Our target was CoA-binding protein from Acidimicrobiales, and the stretch modelled, which may be a single domain of it, reads: MNTFGKFPGGRDVPDIATIERFLAEPHIGFIGASRNPREFANGVYRHLRDDGRILHPVHPEADEIEADPCVATVADLPDTVRAVLVMLDAERARDVVDQCIDRGIDIIWLHRGAGAGAVSPDAIAACRAAGVAVVDGACPMMFAEPVGWFHRVHRRLAGRRFVPVPN
The binder was a 75-residue minibinder, and it started out as: DEEEEEEDEKNLKKLLKVLEEDDADYDNRDESYSVIAKISDDESEDEDFFYQSILYTFDYYGGLEELLELLKEVA

Modelled complex:
């Protein structure tokens, strides 16, 4: 079933207050960037860092990501990190969310993977049950200044109508 | 900003024209880059990232044709 963006309770779009809270964090754990700087996630990484944030990449094998020192797991993140951005497929996001909750992370941004499906209903539910704030499915490029014209258009499209198209 | 929104619509229309007129293979960087670079006119020095943002957005909506239809409704 290919459902695009139907939001229970009408227009349950990403909560802008939660997005702004996340983007105000000076330290962000970043999961999903790779050693290949041409990946989309690496561009998001650089965008957030260029605005003055301190990013802490997490990667199981890399020593560095985008020239920043990398830790192997969420458990290894410094205590200063209270916010984590997850740019993984929904399949892998749940384990990472569980690690973030165990680590005491206060706010998690779940950037969805490719396709029309939800990010991970189980991961979202786990955050809410643990009292962890969650940004569900929005792209950071739509909100993290400077916001380019294409992402402004994307934000307008996302706000218009996310009605599932049943087939 | 009213001037910003008009410029965004102008840029969107340029993008749509490019995508409809060229059977662009977004994995073919030489041709797709040249075409998309003409419409990427902000101060960003990272044209690779702009191009990847477009590809990611296509995947987000389920493919190029699906996104084109939605963008035409906005434009």
């Amino acid at each position: 079933m290919n459902t695009f963006g139907k939001f229970p309770g009408g227009r349950d779009v990403p909560d802008i207050a939660t997005i702004e809270r996340f983007l105000a964090e000076p330290h962000i754990g970043f999961i999903g960037a790779s050693r290949n700087p041409r990946e989309f996630a690496n561009g998001v990484y650089r965008h957030l860092r260029d605005d003055g944030r301190i990013l802490h990449p997490v990667h199981p094998e890399a020593d560095e990501i985008e020239a920043d020192p990398c830790v192997a797991t969420v458990a290894d993140l410094p205590d200063t990190v209270r916010a984590v951005l997850v740019m993984l497929d929904a399949e892998r996001a749940r384990d990472v969310v569980d690690q973030c909750i165990d680590r005491g992370i206060d706010i998690i941004w779940l950037h969805r993977g490719a396709g029309a499906g939800a990010v991970s209903p189980d991961a979202i539910a786990a955050c809410r049950a643990a009292g962890v704030a969650v940004v569900d499915g929005a792209c950071p490029m739509m909100f993290a200044e400077p916001v380019g014209w294409f992402h402004r258009v994307h934000r307008r499209l996302a706000g218009r109508r996310f009605v599932p198209v049943p087939n | 900003d009213e001037e910003e929104e008009e410029e965004d619509e102008k840029n969107l229309k340029k993008l749509l024209k490019v995508l409809e007129e060229d059977d662009a293979d977004y994995d073919n960087r030489d041709e797709s880059y040249s075409v998309i670079a003409k419409i990427s006119d902000d101060e960003s020095e990272d044209e690779d990232f702009f191009y990847q943002s477009i590809l990611y957005t296509f995947d987000y909506y389920g493919g190029l044709e699906e996104l084109l239809e939605l963008l035409k409704e906005v434009a």

The site on the target was a mix of greasy and basic. Phe40, Trp149, Phe150, Val153 and Leu157 offered hydrophobic surface, while Arg38, Arg46, Arg112, Arg152, Arg156 and Arg160 surrounded it with positive charge. Three histidines, His111, His151 and His154, sat among them.

The starting binder met this with three of its helices. Helix 1 set Glu4, Asp8 and Glu9 against the target's arginines and Leu12 and Leu15 against its greasy side. Helix 3 did most of the work, with Phe49 and Phe50 buried against target aromatics and Ser53, Tyr56 and Tyr61 hydrogen-bonding. Helix 4 reached target Leu157 and Arg160.

One caution applies throughout: the structures and the verdicts on binding all came from computation, and nobody checked them at the bench. Each step was judged against the working design, meaning the best one so far.

Step one was R29Q + I39T + Y56L. In summary, a predicted setback, so the starting design stayed. Binder Tyr56, on helix 3, had touched target Phe40 and His111 and hydrogen-bonded to His111 and to the backbone of Arg112. Arg29 had sat near target Arg38, like charge facing like, and Ile39 had only grazed Trp149. The model gave no trustworthy placement for the variant, so its new contacts can't be read. Leucine's inability to hydrogen-bond through its side chain may have hurt, but three replacements shared the result.

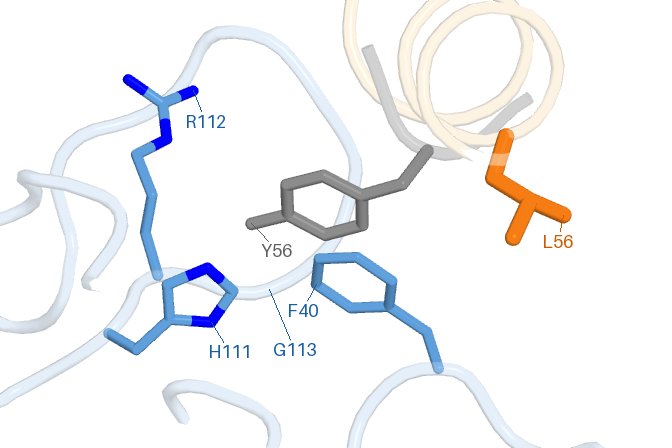
Y56L is shown with the old side chain in gray, the new one in orange and target residues Phe40, His111, Arg112 and Gly113 in blue, the variant being laid onto the earlier design's pose. Throughout, dashed lines are the polar contacts of just the one model drawn; only those that persist from model to model count as bonds in the text.

Step two was D48E + T57V. By the model's reckoning this was a far stronger binder, and it became the working design. Both positions are on helix 3. Glu48 kept the salt bridge that Asp48 had made with target Arg38 and lay more closely against it. Val57 kept Thr57's contacts with target Phe150 and His154. A greasier side chain probably suited Phe150, though the two replacements were never separated.

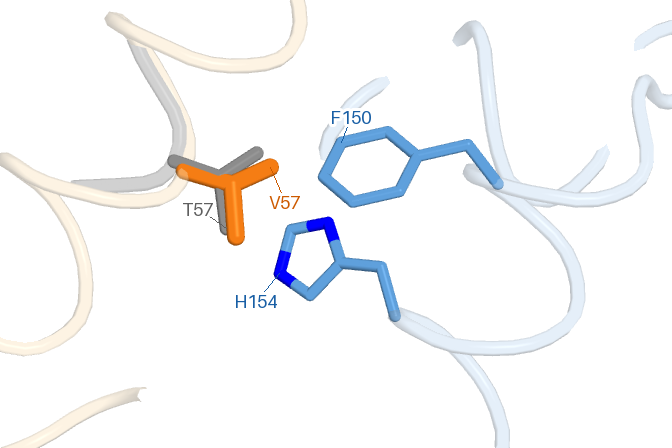
Close-up of T57V beside target residues Phe150 and His154.

Step three was R29K + Y61H, flagged as probably looser than the working design, which stayed in place. Lys29 made no lasting contact with the target. On helix 3, Tyr61 had hydrogen-bonded to target His154 and lain against Leu157; His61 still touched His154 but swapped Leu157 for Arg161. Losing a large aromatic from greasy Leu157 is a plausible reason, with the change at position 29 mixed in.

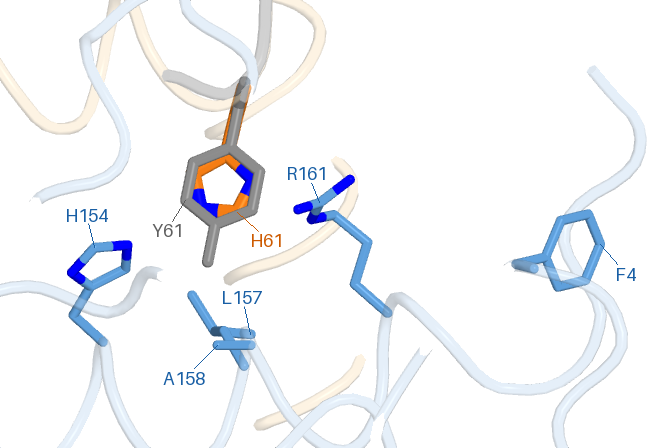
Close-up of Y61H with target residues Phe4, His154, Leu157, Ala158 and Arg161.

Step four, R29S + S53K, applied to this binder, was predicted to yield a much looser one, and it was dropped. Ser53, mid-helix 3, had touched target Phe150 and hydrogen-bonded to His151. Again the variant had no reliable pose. Lysine is far bulkier than serine and brought positive charge to an already basic site, which may be why it fared badly, although Arg29 changed too.

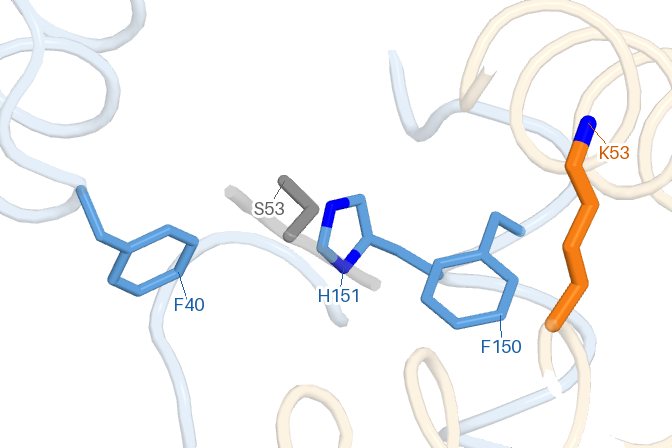
Close-up of S53K near target residues Phe40, Phe150 and His151, with the variant laid onto the earlier design's pose.

Step five was a single replacement, Y60E. In summary, a predicted improvement, and it was carried forward. Tyr60, on helix 3, had rested against target His154; Glu60 hydrogen-bonded to that histidine instead. Neighboring Tyr56 and Tyr61 each gave up a contact, so the gain wasn't free. The likely reason is charge: an acidic side chain suits a surface this rich in arginine.

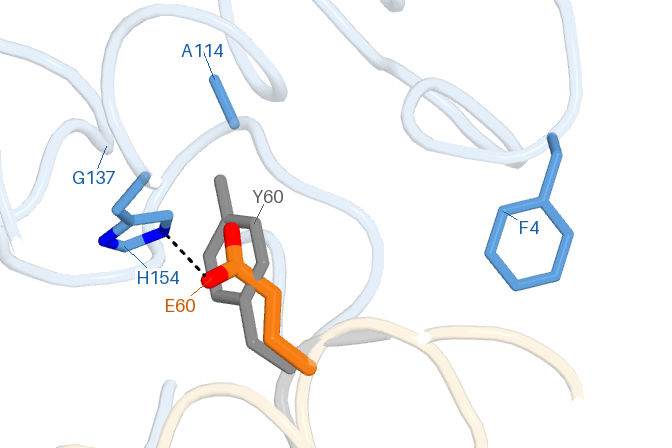
Close-up of Y60E with target residues Phe4, Ala114, Gly137 and His154.

Step six was Y56L + E66L + E73R, by the model's reckoning a weaker binder than the working design, which was kept. Leu56 held on to target Phe40 but lost His111 and Arg112, including the hydrogen bonds. On helix 4, Glu73 had formed a salt bridge with target Arg160, whereas Arg73 turned to Val165. Position 66 had no lasting contact either way. Putting arginine where a partner for Arg160 had been was probably costly, but leucine at 56 could share the blame.

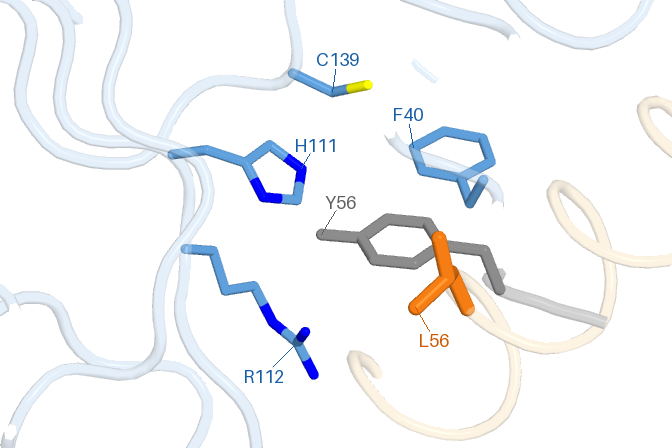
Close-up of Y56L with target residues Phe40, His111, Arg112 and Cys139.

Step seven was Y56Q + V57P + D59N, flagged as probably much looser, and it went no further. All three positions are on helix 3. Tyr56 had its contacts with target Phe40, His111 and Arg112, Val57 had Phe150 and His154, and Asp59 had nothing lasting. The variant's pose couldn't be trusted. Proline commonly disrupts a helix, so it is the natural suspect, though the step can't convict it.

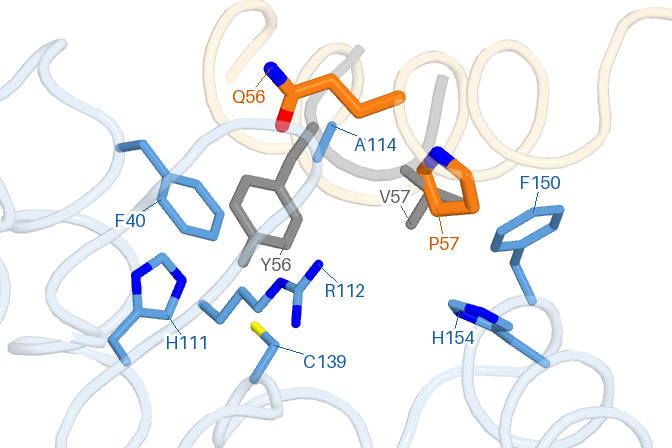
Close-up of Y56Q and V57P with target residues Phe40, His111, Arg112, Ala114, Cys139, Phe150 and His154.

Step eight, F49L + F50L + E60K + L70K, applied to this binder, was predicted to yield a far looser one, and the working design stood. Leu49 lost target Val44 but kept Phe40, Gly43 and Met141. Leu50 lost Trp149 and kept Phe150. Lys60 no longer hydrogen-bonded to His154, and Lys70, on helix 4, had only a faint touch on Leu157. Smaller, non-aromatic side chains against target aromatics, plus two new positive charges, could together account for the drop.

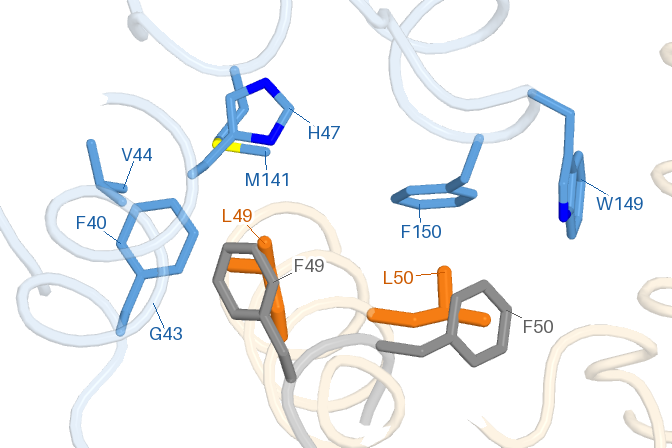
Close-up of F49L and F50L with target residues Phe40, Gly43, Val44, His47, Met141, Trp149 and Phe150.

Step nine was S53G + D59E + L67S. In summary, a large predicted setback, and it was set aside. Gly53 has no side chain to hydrogen-bond with, so Ser53's link to target His151 went, leaving light touches. Glu59 brushed target Ala114 and Gly115, and Ser67, on helix 4, lost Leu67's slight contact with Leu157. The missing serine side chain is a reasonable explanation, not an isolated one.

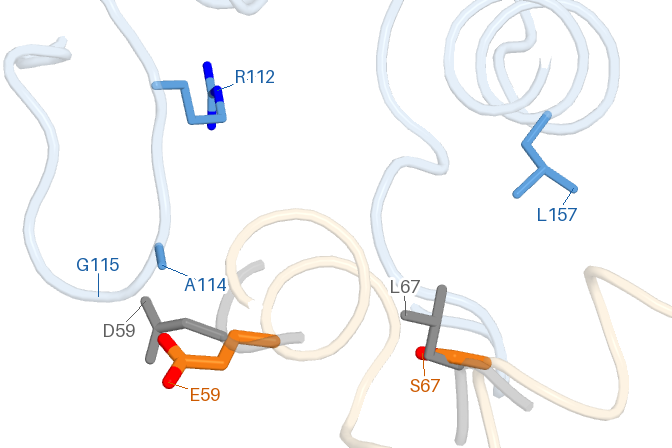
Close-up of D59E and L67S with target residues Arg112, Ala114, Gly115 and Leu157.

Step ten was L70Y alone, by the model's reckoning a weaker binder than the working design, so Leu70 stayed. The puzzle is that Tyr70, on helix 4, sat more firmly against target Leu157 than Leu70 had, though it lost a faint touch on Arg161. The contacts don't explain the verdict.

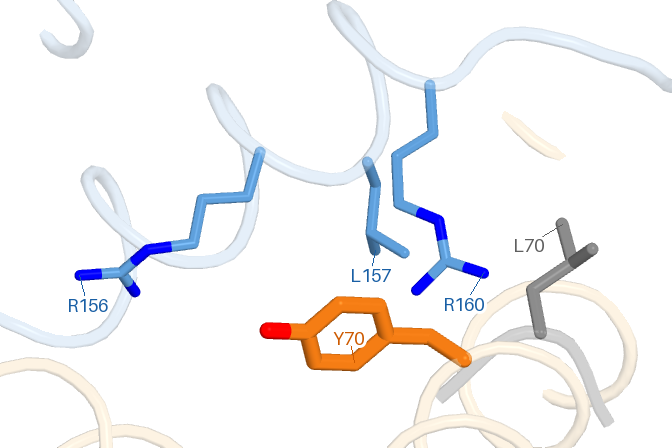
Close-up of L70Y with target residues Arg156, Leu157 and Arg160, the old binder being laid onto the new pose.

Step eleven was A37K + D42A + I54V + V74L, flagged as probably tighter, and it became the working design. Positions 37, on helix 2, and 42, in a loop, had no lasting target contact before or after. Val54 kept Ile54's contact with target Phe150. At the end of helix 4, Leu74 kept Val74's contacts with Leu157 and Arg160, along with its backbone hydrogen bond to Arg156, and added side-chain contact with Arg156. Leucine's extra reach may have helped, but four replacements share the credit.

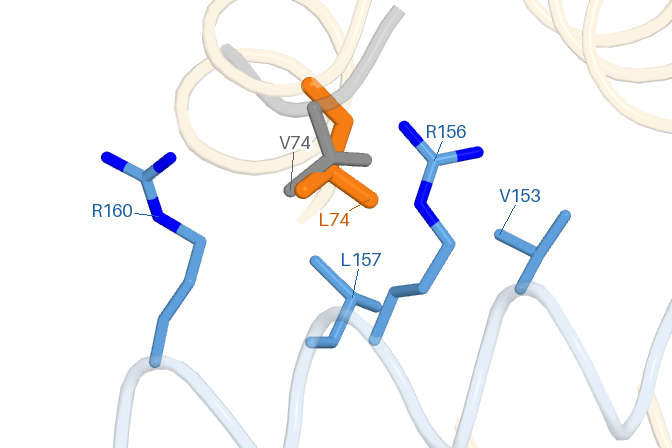
Close-up of V74L with target residues Val153, Arg156, Leu157 and Arg160.

Step twelve, E73A applied to this binder, was predicted to yield a much looser one, and Glu73 was retained. Its salt bridge with target Arg160 shrank to a light touch from Ala73. The whole pose shifted, and binder Glu60 picked up salt bridges with target Arg11 and Arg112, evidently without making up the loss. With only one replacement made, losing the acidic group is the likely cause.

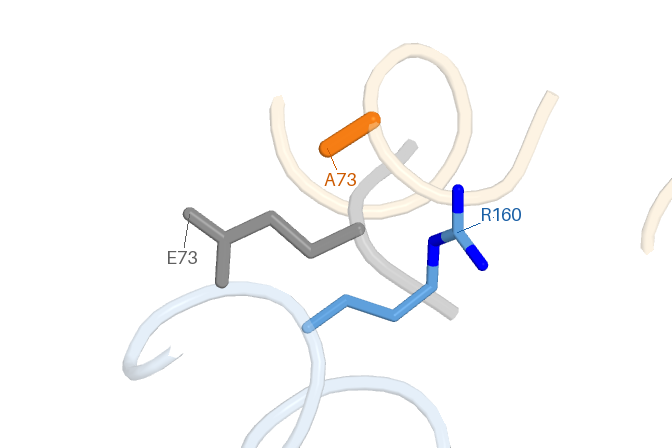
Close-up of E73A near target residue Arg160, with the old binder laid onto the new pose.

Step thirteen was L16I + Y56E + L70Y. In summary, a predicted improvement, and all three were carried forward. Ile16, on helix 1, had no lasting contact, like Leu16 before it. Glu56 kept target Phe40 but gave up His111 and the hydrogen bond to Arg112's backbone, while nearby Glu60 settled against Arg112. Tyr70 touched Leu157 as lightly as Leu70 had. More negative charge near Arg112 may have outweighed the lost tyrosine contacts. Notice that L70Y, unfavorable alone, was tolerated in this company.

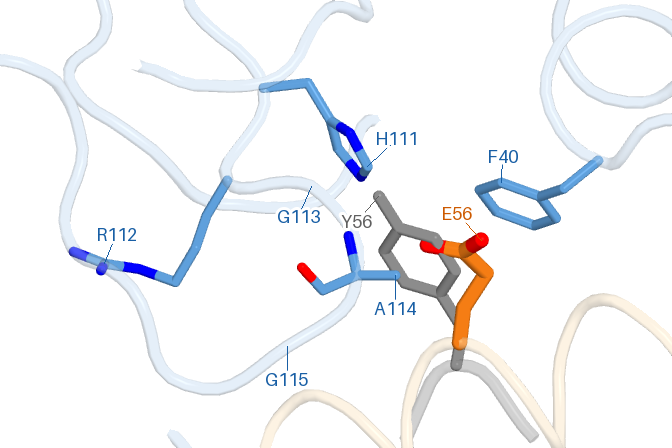
Close-up of Y56E with target residues Phe40, His111, Arg112, Gly113, Ala114 and Gly115.

Step fourteen was E4V + E7R + Y61F + Y70F, by the model's reckoning a far weaker binder, and it was rejected. Glu4, on helix 1, had formed a salt bridge with target Arg152, which valine cannot do. Glu7 had no lasting contact, and Tyr61 and Tyr70 had both met Leu157. No dependable pose came back. Removing two acidic groups and adding an arginine beside a basic surface probably hurt, but the phenylalanines can't be cleared.

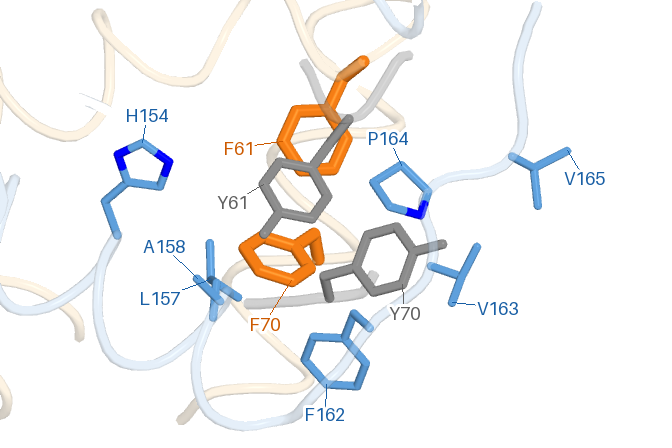
Close-up of Y61F and Y70F with target residues His154, Leu157, Ala158, Phe162, Val163, Pro164 and Val165, the variant being laid onto the earlier design's pose.

Step fifteen was D59N by itself, flagged as probably looser, so Asp59 remained. It had only brushed target Ala114, Gly115 and Ala116; Asn59 held none of them steadily, and Glu60 lost its contact with Arg112. Asparagine lacks aspartate's negative charge, which may matter near so many arginines, but contacts this slight make a thin explanation.

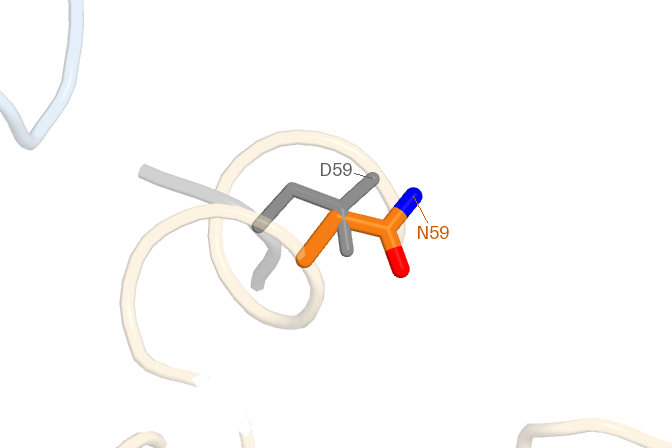
Close-up of D59N, with the old binder laid onto the new pose and no target residue near enough to be drawn.

Step sixteen, F58I applied to this binder, was predicted to yield one about equivalent to the working design, which was left unchanged. Neither Phe58 nor Ile58, on helix 3, had lasting target contact, which fits a neutral verdict. Glu60 did lose its contact with Arg112.

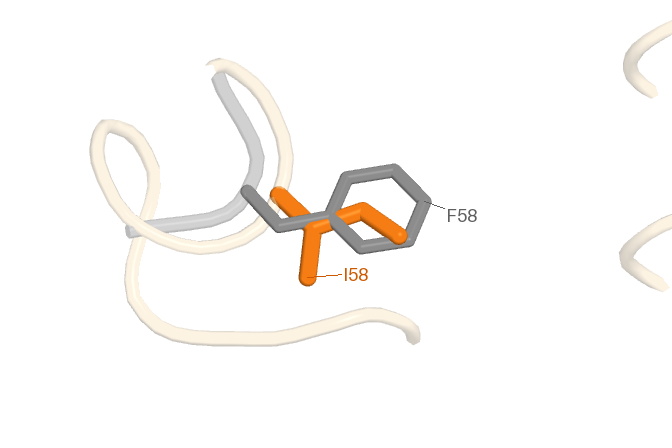
Close-up of F58I, where no target residue is near enough to be drawn.

Step seventeen was E45S + F58I + D59N. In summary, a neutral change by prediction, and it wasn't adopted. Position 45, in a loop, and position 58 had no lasting target contact before or after. Asn59 lay against target Ala114, where Asp59 had brushed three residues, and Glu60 again lost Arg112. So asparagine at 59, unfavorable alone, was not clearly harmful here, and the contacts don't say why.

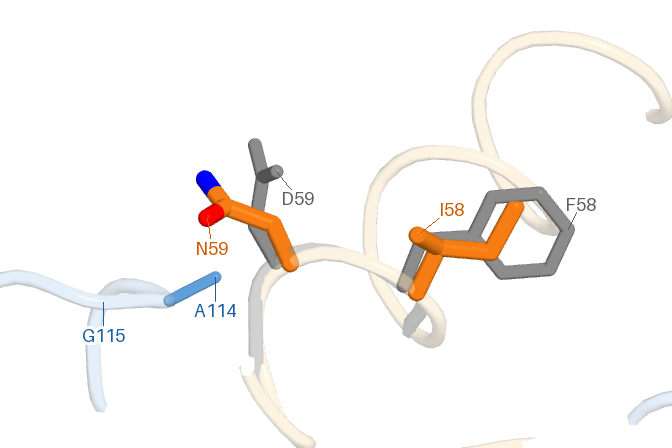
Close-up of D59N and F58I with target residues Ala114 and Gly115.

Step eighteen was E9N + F50E + Y61F + E66D, by the model's reckoning a far weaker binder, and it was not kept. Asn9 lost Glu9's salt bridge with target Arg156. Glu50 hydrogen-bonded to His151 and to the backbone of Phe150, but lost Phe50's contact with Trp149. Phe61 lost Leu157, and position 66 stayed out of contact. The pose shifted, with Asp8 and Glu5 moving onto Arg156. Swapping an aromatic for a charge against Trp149 and Phe150 is a likely part of the trouble, alongside the lost acid at 9.

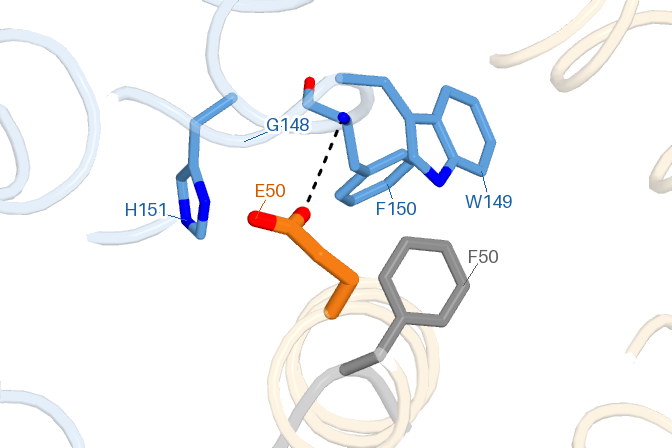
Close-up of F50E with target residues Gly148, Trp149, Phe150 and His151.

That left the design from step thirteen as the overall best, predicted to bind far better than the start: DEEEEEEDEKNLKKLIKVLEEDDADYDNRDESYSVIKKISDAESEDEEFFYQSVLEVFDEYGGLEELLEYLKELA

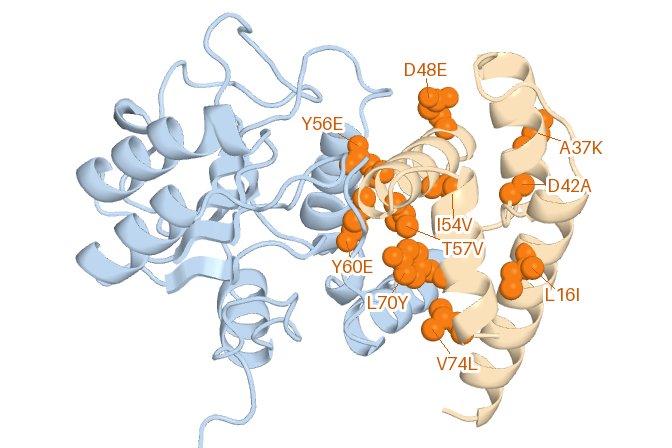
The whole final complex, with the target in pale blue, the binder in pale orange and the side chains that differ from the start as orange spheres.

So what did this target want from a binder, as far as the predictions go? First, acid facing its arginines. They favored Glu4 and Asp8 near target Arg152, Glu9 at Arg156, Asp46 at Arg46, Glu48 at Arg38 and Glu60 near Arg112 and His154. Glu73 had the cleanest support, since replacing it alone was costly, even though its bridge to Arg160 isn't among the final design's confident contacts. Glu56 came in with a winning set, so its own share is unknown.

Second, aromatic and greasy side chains in the middle: Phe49 against target Phe40 and Met141, Phe50 against Trp149 and Phe150, Val57 against Phe150, and Tyr61 and Leu74 against Leu157. Every set that altered Phe50 or Tyr61 fared worse, though always with other changes present. Position 53 seemed to want something small that can hydrogen-bond; serine outlasted both lysine and glycine, again in mixed sets.

The predictions advised against added positive charge on the binder's face, against trimming the central aromatics and, more tentatively, against proline in helix 3. Arg29 remains an open question: it sits near target Arg38, yet every set that replaced it did worse, and it was never tested alone. Positions 59 and 70 depended on their company, so they deserve a light hand.